Designing a Minibinder Against an Amycolatopsis SnoaL-like Domain

The target is a SnoaL-like domain protein from an unclassified Amycolatopsis. The site spans helices, strands and loops, and the binder, a 68-residue minibinder, meets it mainly through its second helix. All structures and outcomes here are computed rather than measured, so the predicted effects on binding may be mistaken.

Target sequence: METVAEQFNARINAHDLTGLGRLMSDDHRFVDTGGNVVAGKRACLAAWSEFFVAFPEYRNVVDSVTTEGSRISITGHSICPGHPALEGPARWTAVISADELVAEWHVQQG

Starting binder: MSEEDEEEIRELREQLERNIRQLIEKLQEYQENKENEEGGEKKRYFVQEIIFLLATIKVLIEEIAALQ

Predicted complex (target, then binder):
């Protein structure tokens, strides 16, 4: 059974903005490796849209998934042919809301 | 322009300033890590994070413009 975090990553890999939006809580936030926050579902979807346009072959490969309470962590790596600066080990953490939506998507160093 | 619109614009401008500061800091960090072999891993995150900050700034500018 796929977790909501795995479903969210599958929408990233599909470059599926509508699917991402359906999985986001209204107050969704993107949290980068430095703790910087992109706040709001609209801003986050705009950012994913620009990212997918820039890197149409970008995808995240899942190696393992760990769940602790409302946090689901994914360890894996990123692939983007032609753009080795975007490739390599990564960790993502989804903070899940009470309604089973992704409230936060964190990118962390692998 | 209503009082609610003026307050919303002020809040959006504060968010815009924060995001611009974050972008400047991220670009400075990118430049510093570019000079360091360990920075290779951090370069990967910098690209995505910079795009996200730029897209957010664009959205905030558009929202402010729509209220004026």
């Amino acid at each position: 059974m796929e977790t909501v975090a795995e479903q969210f990553n599958a929408r990233i890999n599909a470059h599926d903005l509508t699917g991402l939006g359906r999985l986001m809580s209204d107050d969704h936030r993107f949290v980068d490796t430095g703790g910087n926050v992109v706040a709001g579902k609209r801003a986050c979807l705009a950012a994913w849209s620009e990212f997918f346009v820039a890197f149409p072959e970008y995808r995240n490969v899942v190696d393992s998934v760990t769940t602790e309470g409302s946090r689901i962590s994914i360890t894996g790596h990123s692939i983007c042919p032609g753009h080795p600066a975007l490739e390599g080990p990564a960790r993502w953490t989804a903070v899940i809301s009470a309604d089973e939506l992704v409230a936060e998507w964190h990118v962390q160093q692998g | 322009m209503s009082e609610e619109d003026e307050e919303e614009i002020r809040e959006l401008r504060e968010q815009l300033e924060r995001n611009i500061r974050q972008l400047i800091e991220k670009l400075q960090e990118y430049q510093e890590n570019k000079e360091n072999e360990e920075g290779g891993e951090k370069k990967r995150y910098f690209v995505q994070e910079i795009i996200f900050l730029l897209a957010t700034i664009k959205v905030l500018i558009e929202e402010i413009a729509a209220l004026q």

Each trial changes one binder residue in the best design so far, and a change is carried forward only where stated.

1. E49Q, in the second helix, scores below the starting design. Binder E49 hydrogen-bonds to target T33 despite lying near the like charge of target D32. Glutamine would remove that repulsion, yet the complex cannot be placed reliably, suggesting that the carboxylate is useful.

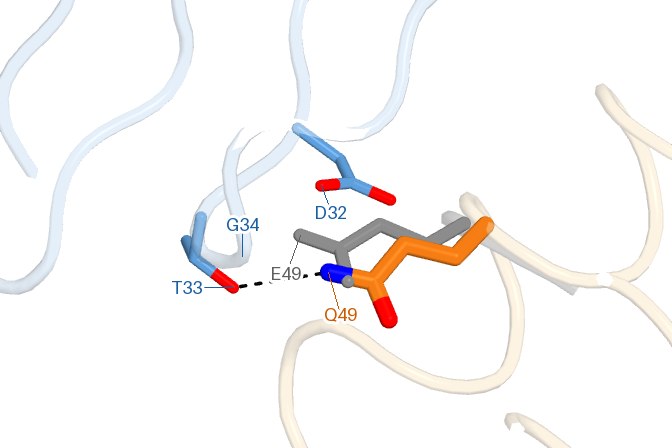
E49Q beside target D32 and T33, with the old side chain gray, the new one orange and target residues blue. These views use one predicted model apiece and draw its polar contacts as dashes; the text counts only contacts that most of the models share.

2. R44V, also in the second helix, scores level with the starting design. Arginine lies along target A85 to G88 and hydrogen-bonds to the P89 backbone. Valine touches only L86 and E87, while binder Y45 trades its contact with target Q109 for a hydrogen bond to S78. The long side chain appears dispensable.

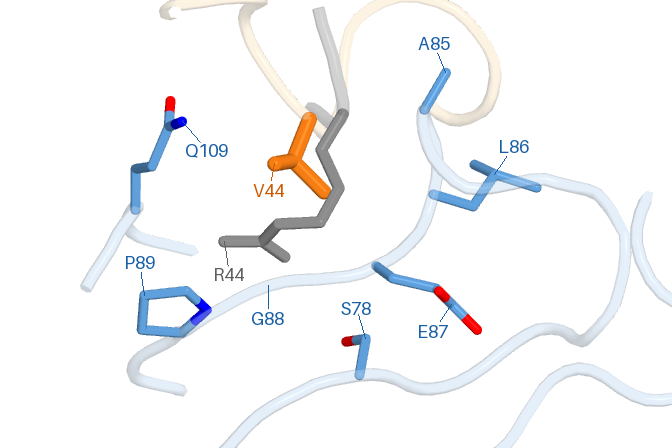
R44V with target S78, A85 to P89 and Q109.

3. With F52L, the design scores below the start. The phenylalanine, midway along the second helix, nestles among target F30, A47, W48 and F51. Leucine yields no dependable binding arrangement, perhaps because it cannot fill this aromatic pocket as a flat ring does.

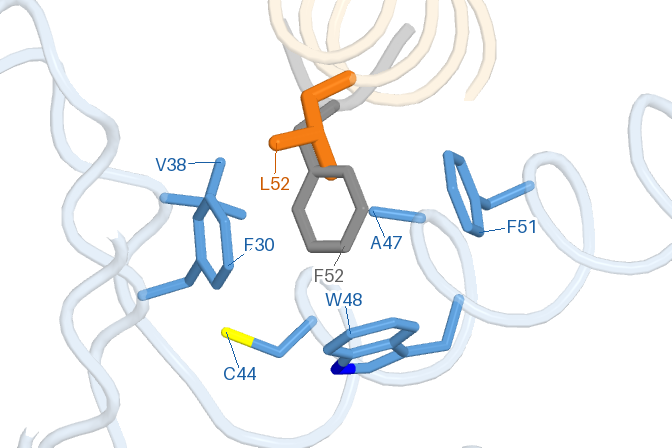
F52L among target F30, A47, W48 and F51.

4. Q48I scores far above the start and is carried forward. Glutamine, one helical turn from binder F52, rests on target F51; isoleucine keeps that contact and adds target W48. Binder Y45 also gains a hydrogen bond to the target R91 backbone while leaving Q109. A hydrocarbon probably suits this aromatic surface better than an amide, which is costly to shield from water.

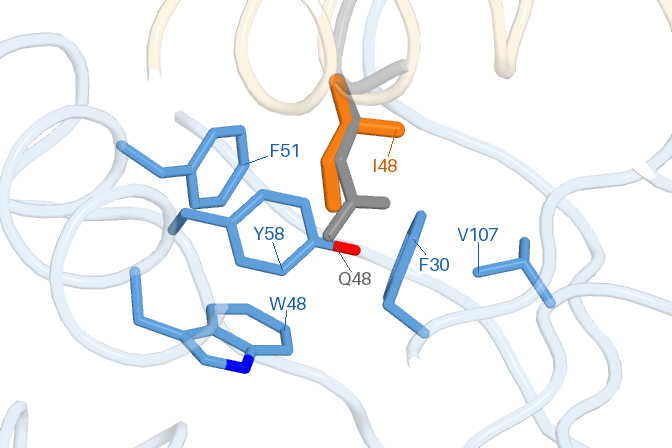
Q48I near target F30, W48 and F51.

5. K26R, in the first helix, scores far below the best design so far. Both lysine and arginine form a salt bridge with target D32, and binder T56 even gains contact with target A43. The contacts do not explain the drop, but keeping the charge is evidently not enough.

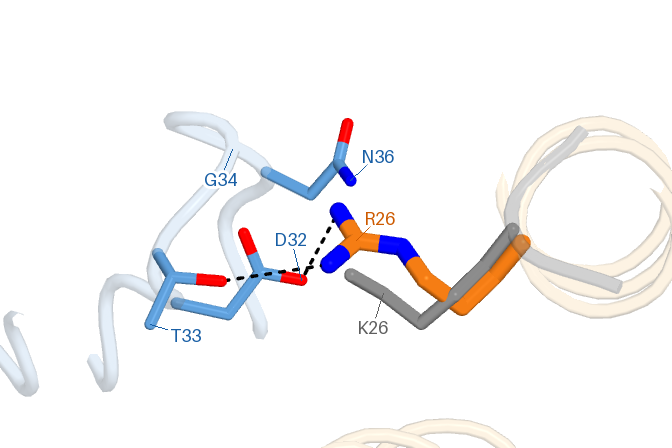
K26R with target D32, T33 and N36.

6. Y45L leaves the design scoring far below the best so far. This second-helix tyrosine lies against target T33, A90, V107 and Q108 and hydrogen-bonds to the R91 backbone. With leucine, the model finds no convincing placement. The ring's breadth and its hydroxyl may both matter.

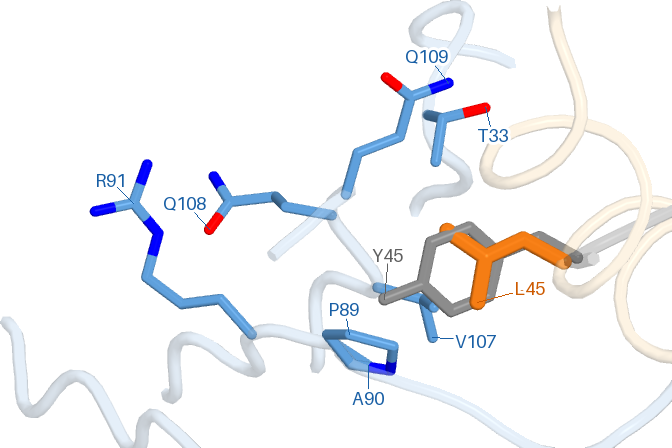
Y45L near target T33, A90, R91, V107 and Q108.

7. T56Y scores above the best design so far and is kept. Threonine, further along the second helix, touches only target V38, whereas tyrosine also reaches A39 and A43. The ring plausibly helps by covering small nonpolar side chains that threonine leaves partly exposed.

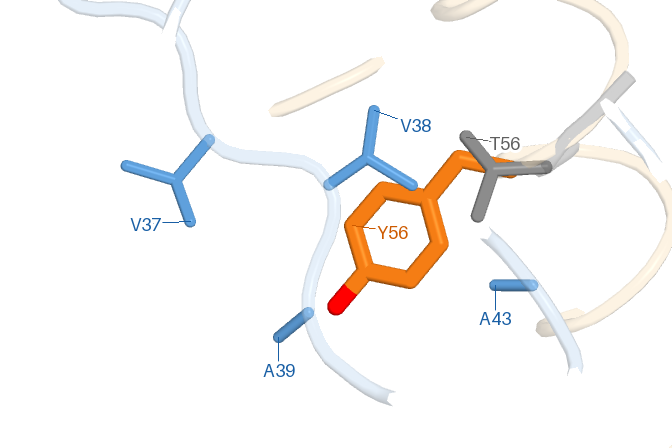
T56Y beside target V38, A39 and A43.

8. E62L, near the end of the second helix, scores below the best design so far. Glutamate forms a salt bridge with target R42, while leucine makes no lasting contact with the target. The likely cost is a charge pair lost with no packing in return.

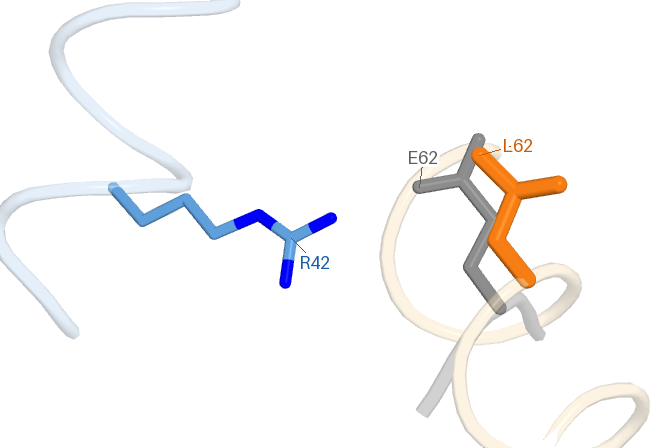
E62L with target R42.

9. E49D produces a score on a par with the best design so far. Aspartate preserves the hydrogen bonds to target T33 and remains close to D32. Binder I48 gains contact with target F30, while binder R44 and Y45 give up some of theirs. A shorter carboxylate seems to serve equally well.

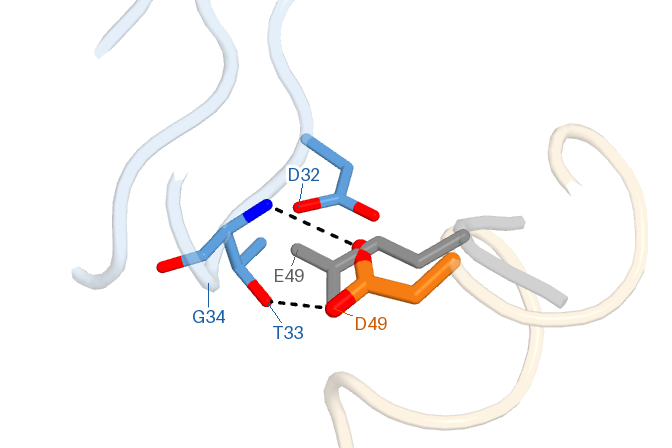
E49D beside target D32 and T33.

10. For I51W, the score falls below that of the best design so far. This second-helix isoleucine sits against target F51 and F55. Tryptophan adds E50 and A54, but binder Y45 loses its packing on target Q108. The bulky indole may shift the helix enough to offset its wider coverage.

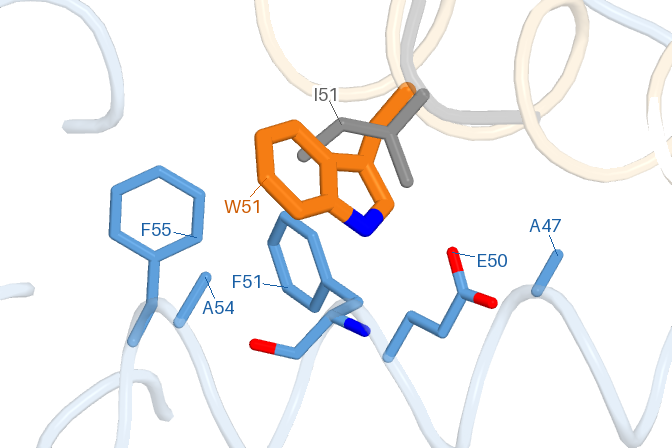
I51W with target E50, F51, A54 and F55.

11. F52I scores far below the best design so far. Phenylalanine now contacts target F30, V38, A47 and W48, and the isoleucine variant has no trustworthy modelled position. As with leucine, a nonpolar side chain of the wrong size and shape appears insufficient.

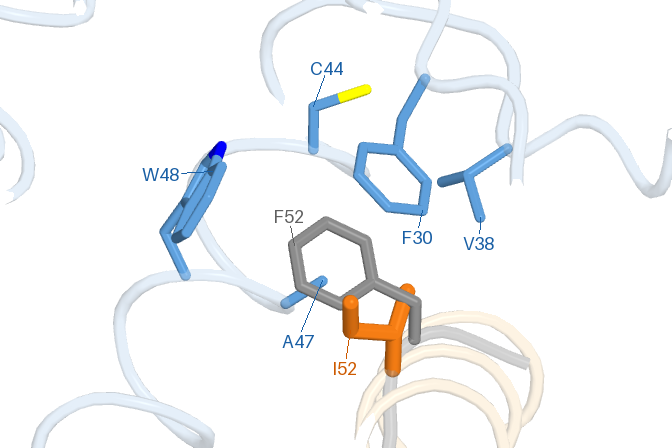
F52I among target F30, V38, A47 and W48.

12. F52H also scores far below the best design so far. Histidine offers a ring to the same target pocket around F30 and W48, but the predicted complex is again uncertain. Its smaller, polar ring is probably a poor match, and the substitutions together point to a need for a large nonpolar ring.

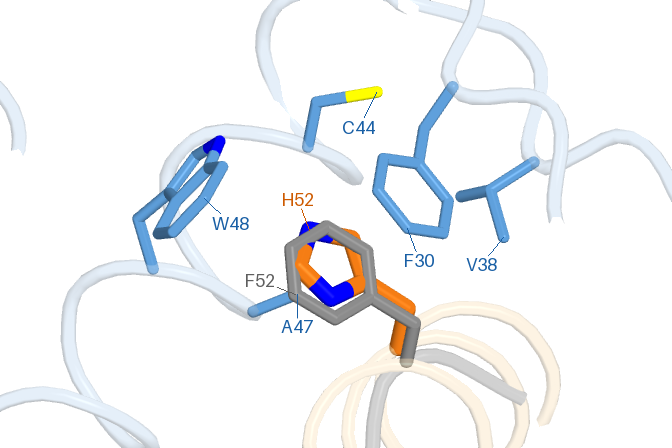
F52H among target F30, V38, A47 and W48.

13. Y45G gives a score below the best design so far. Tyrosine spans target T33, A90 and V107 to Q109, hydrogen-bonding to the Q108 backbone. Glycine holds no steady contact, and neighbouring binder R44 loses its hold on target P89, so tyrosine may anchor this stretch of helix. The contacts do not reveal why leucine is the more damaging replacement.

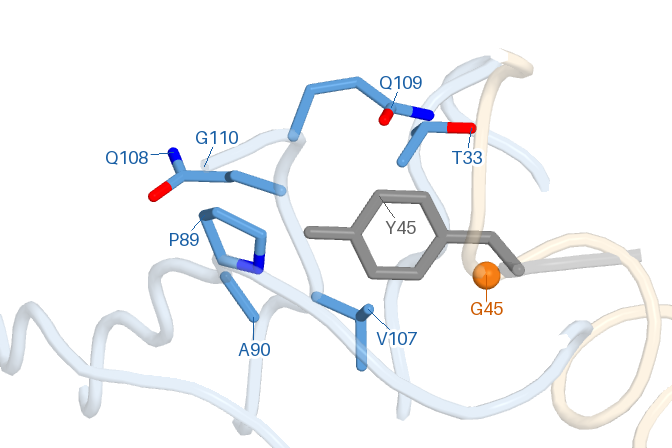
Y45G near target T33, P89, A90 and V107 to G110.

14. I51V scores about the same as the best design so far. Valine keeps the contact with target F51 but not F55, and binder Y45 gains a hydrogen bond to the target G110 backbone. Reaching F55 from this position does not seem essential.

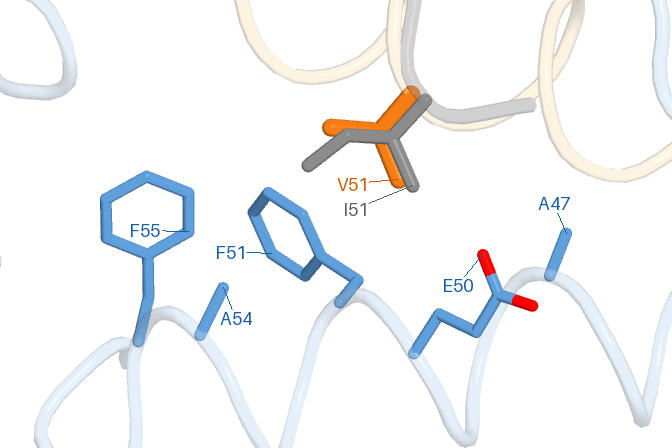
I51V with target F51 and F55.

15. E49Q, now made alongside Q48I and T56Y, scores far below the best design so far. Glutamine still touches target D32 and hydrogen-bonds to T33, but loses the bond to the T33 backbone. Binder K26 loses its salt bridge to target D32 and binder Q22 leaves target N36, although binder R44 gains contacts with target S78, A85 and L86. Since aspartate is tolerated, the carboxylate may secure the T33 backbone and help position the first helix.

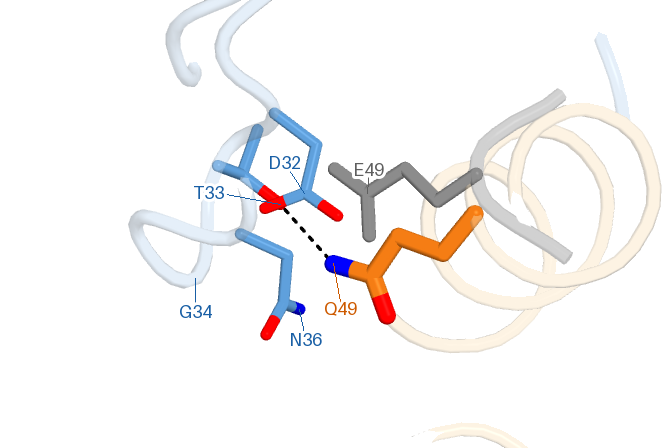
E49Q with target D32, T33 and N36.

16. With Y56D, the design scores far below the best so far. Aspartate keeps contact with target V38 and A43 but loses A39. Binder F52, A55 and V59 gain contacts, while binder R44 no longer packs against target P89. Placing a charge on a nonpolar patch probably outweighs those gains.

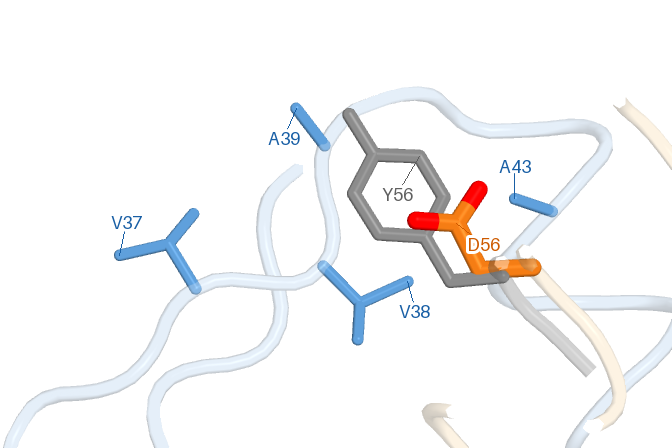
Y56D beside target V38, A39 and A43.

17. Q22I, in the first helix, scores above the best design so far and is carried forward. Glutamine both touches and hydrogen-bonds to target N36; isoleucine only touches it. Binder E41, I51 and F52 gain contacts with target Q109, A47 and C44 respectively, while binder Y45, E49 and Y56 lose some packing. The hydrogen bond may be worth little, and the benefit could come from a small resettling of the binder, though the contacts leave this open.

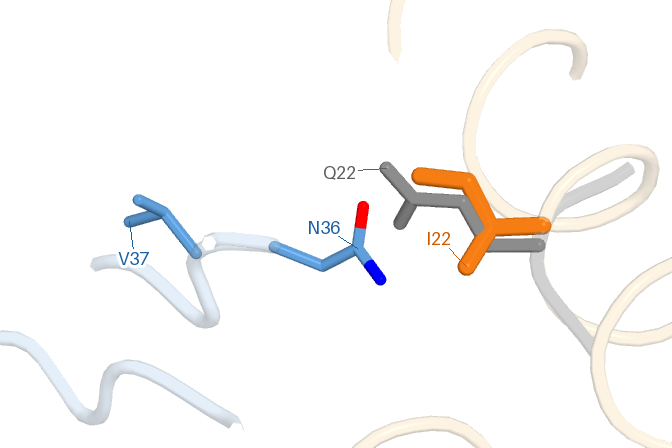
Q22I next to target N36 and V37.

18. K42R, early in the second helix, scores much like the best design so far. Lysine has no persistent target contact and arginine only grazes target Q109, while binder Y45 regains its packing on target Q108. The position seems too peripheral for this exchange to matter.

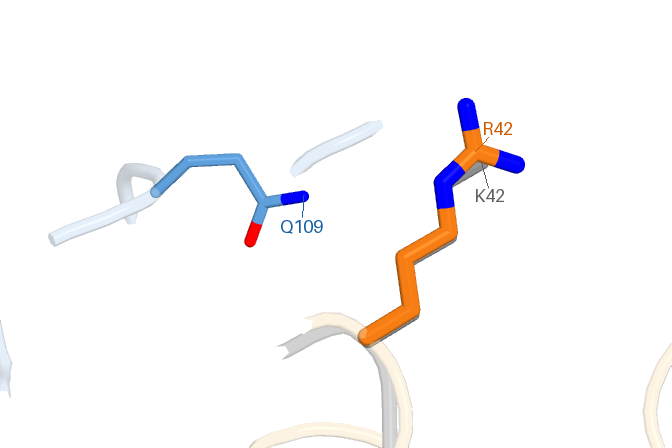
K42R with target Q109.

19. I51F leaves the score essentially unchanged from the best design so far. Isoleucine now touches target A47, E50 and F51; phenylalanine gives up A47 and adds A54 and F55. Binder E49 and Y56 also gain contacts with target F30 and A43, respectively. Tryptophan reaches the same target residues from this position, so its poorer result may reflect its greater bulk.

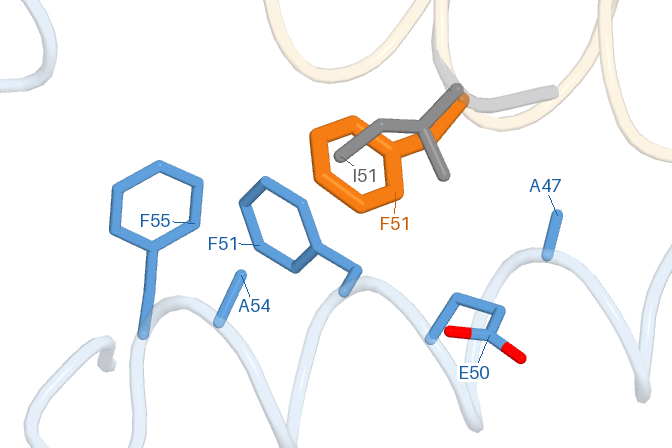
I51F with target A47, E50, F51, A54 and F55.

The best design overall is that of trial 17, which combines Q48I, T56Y and Q22I. It scores far above the start, and its interface is predicted with confidence.

Final binder: MSEEDEEEIRELREQLERNIRILIEKLQEYQENKENEEGGEKKRYFVIEIIFLLAYIKVLIEEIAALQ

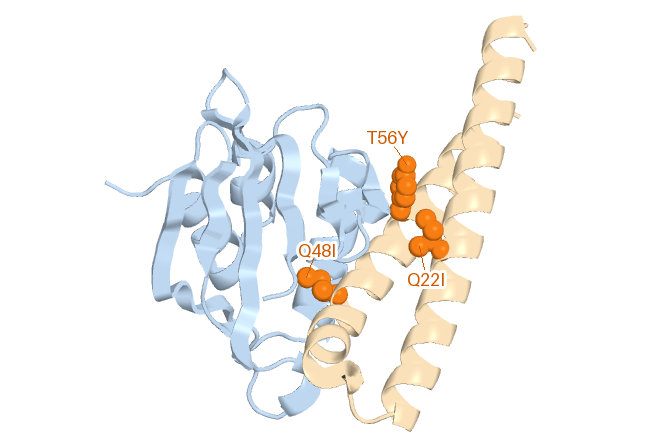
The whole final complex, with the target pale blue, the binder pale orange and side chains that differ from the start shown as orange spheres.

Against this target, the predictions favor a nonpolar helical face built around binder F52, whose ring sits by target F30 and W48. They favor isoleucine at binder position 48 against target W48 and F51, tyrosine at 56 over target V38 and A39, and tyrosine at 45 against target T33, A90 and V107. Around this core, they prefer a carboxylate at binder position 49 for target T33, lysine at 26 for target D32, glutamate at 62 for target R42, and isoleucine over glutamine at 22 beside target N36.

Binder positions 42, 44 and 51 are more forgiving, with 51 accepting valine, isoleucine or phenylalanine. The predictions argue against tryptophan at 51, smaller or polar side chains at 52, leucine or glycine at 45, aspartate at 56 and leucine at 62. They also warn against the seemingly mild substitutions of arginine at 26 and glutamine at 49.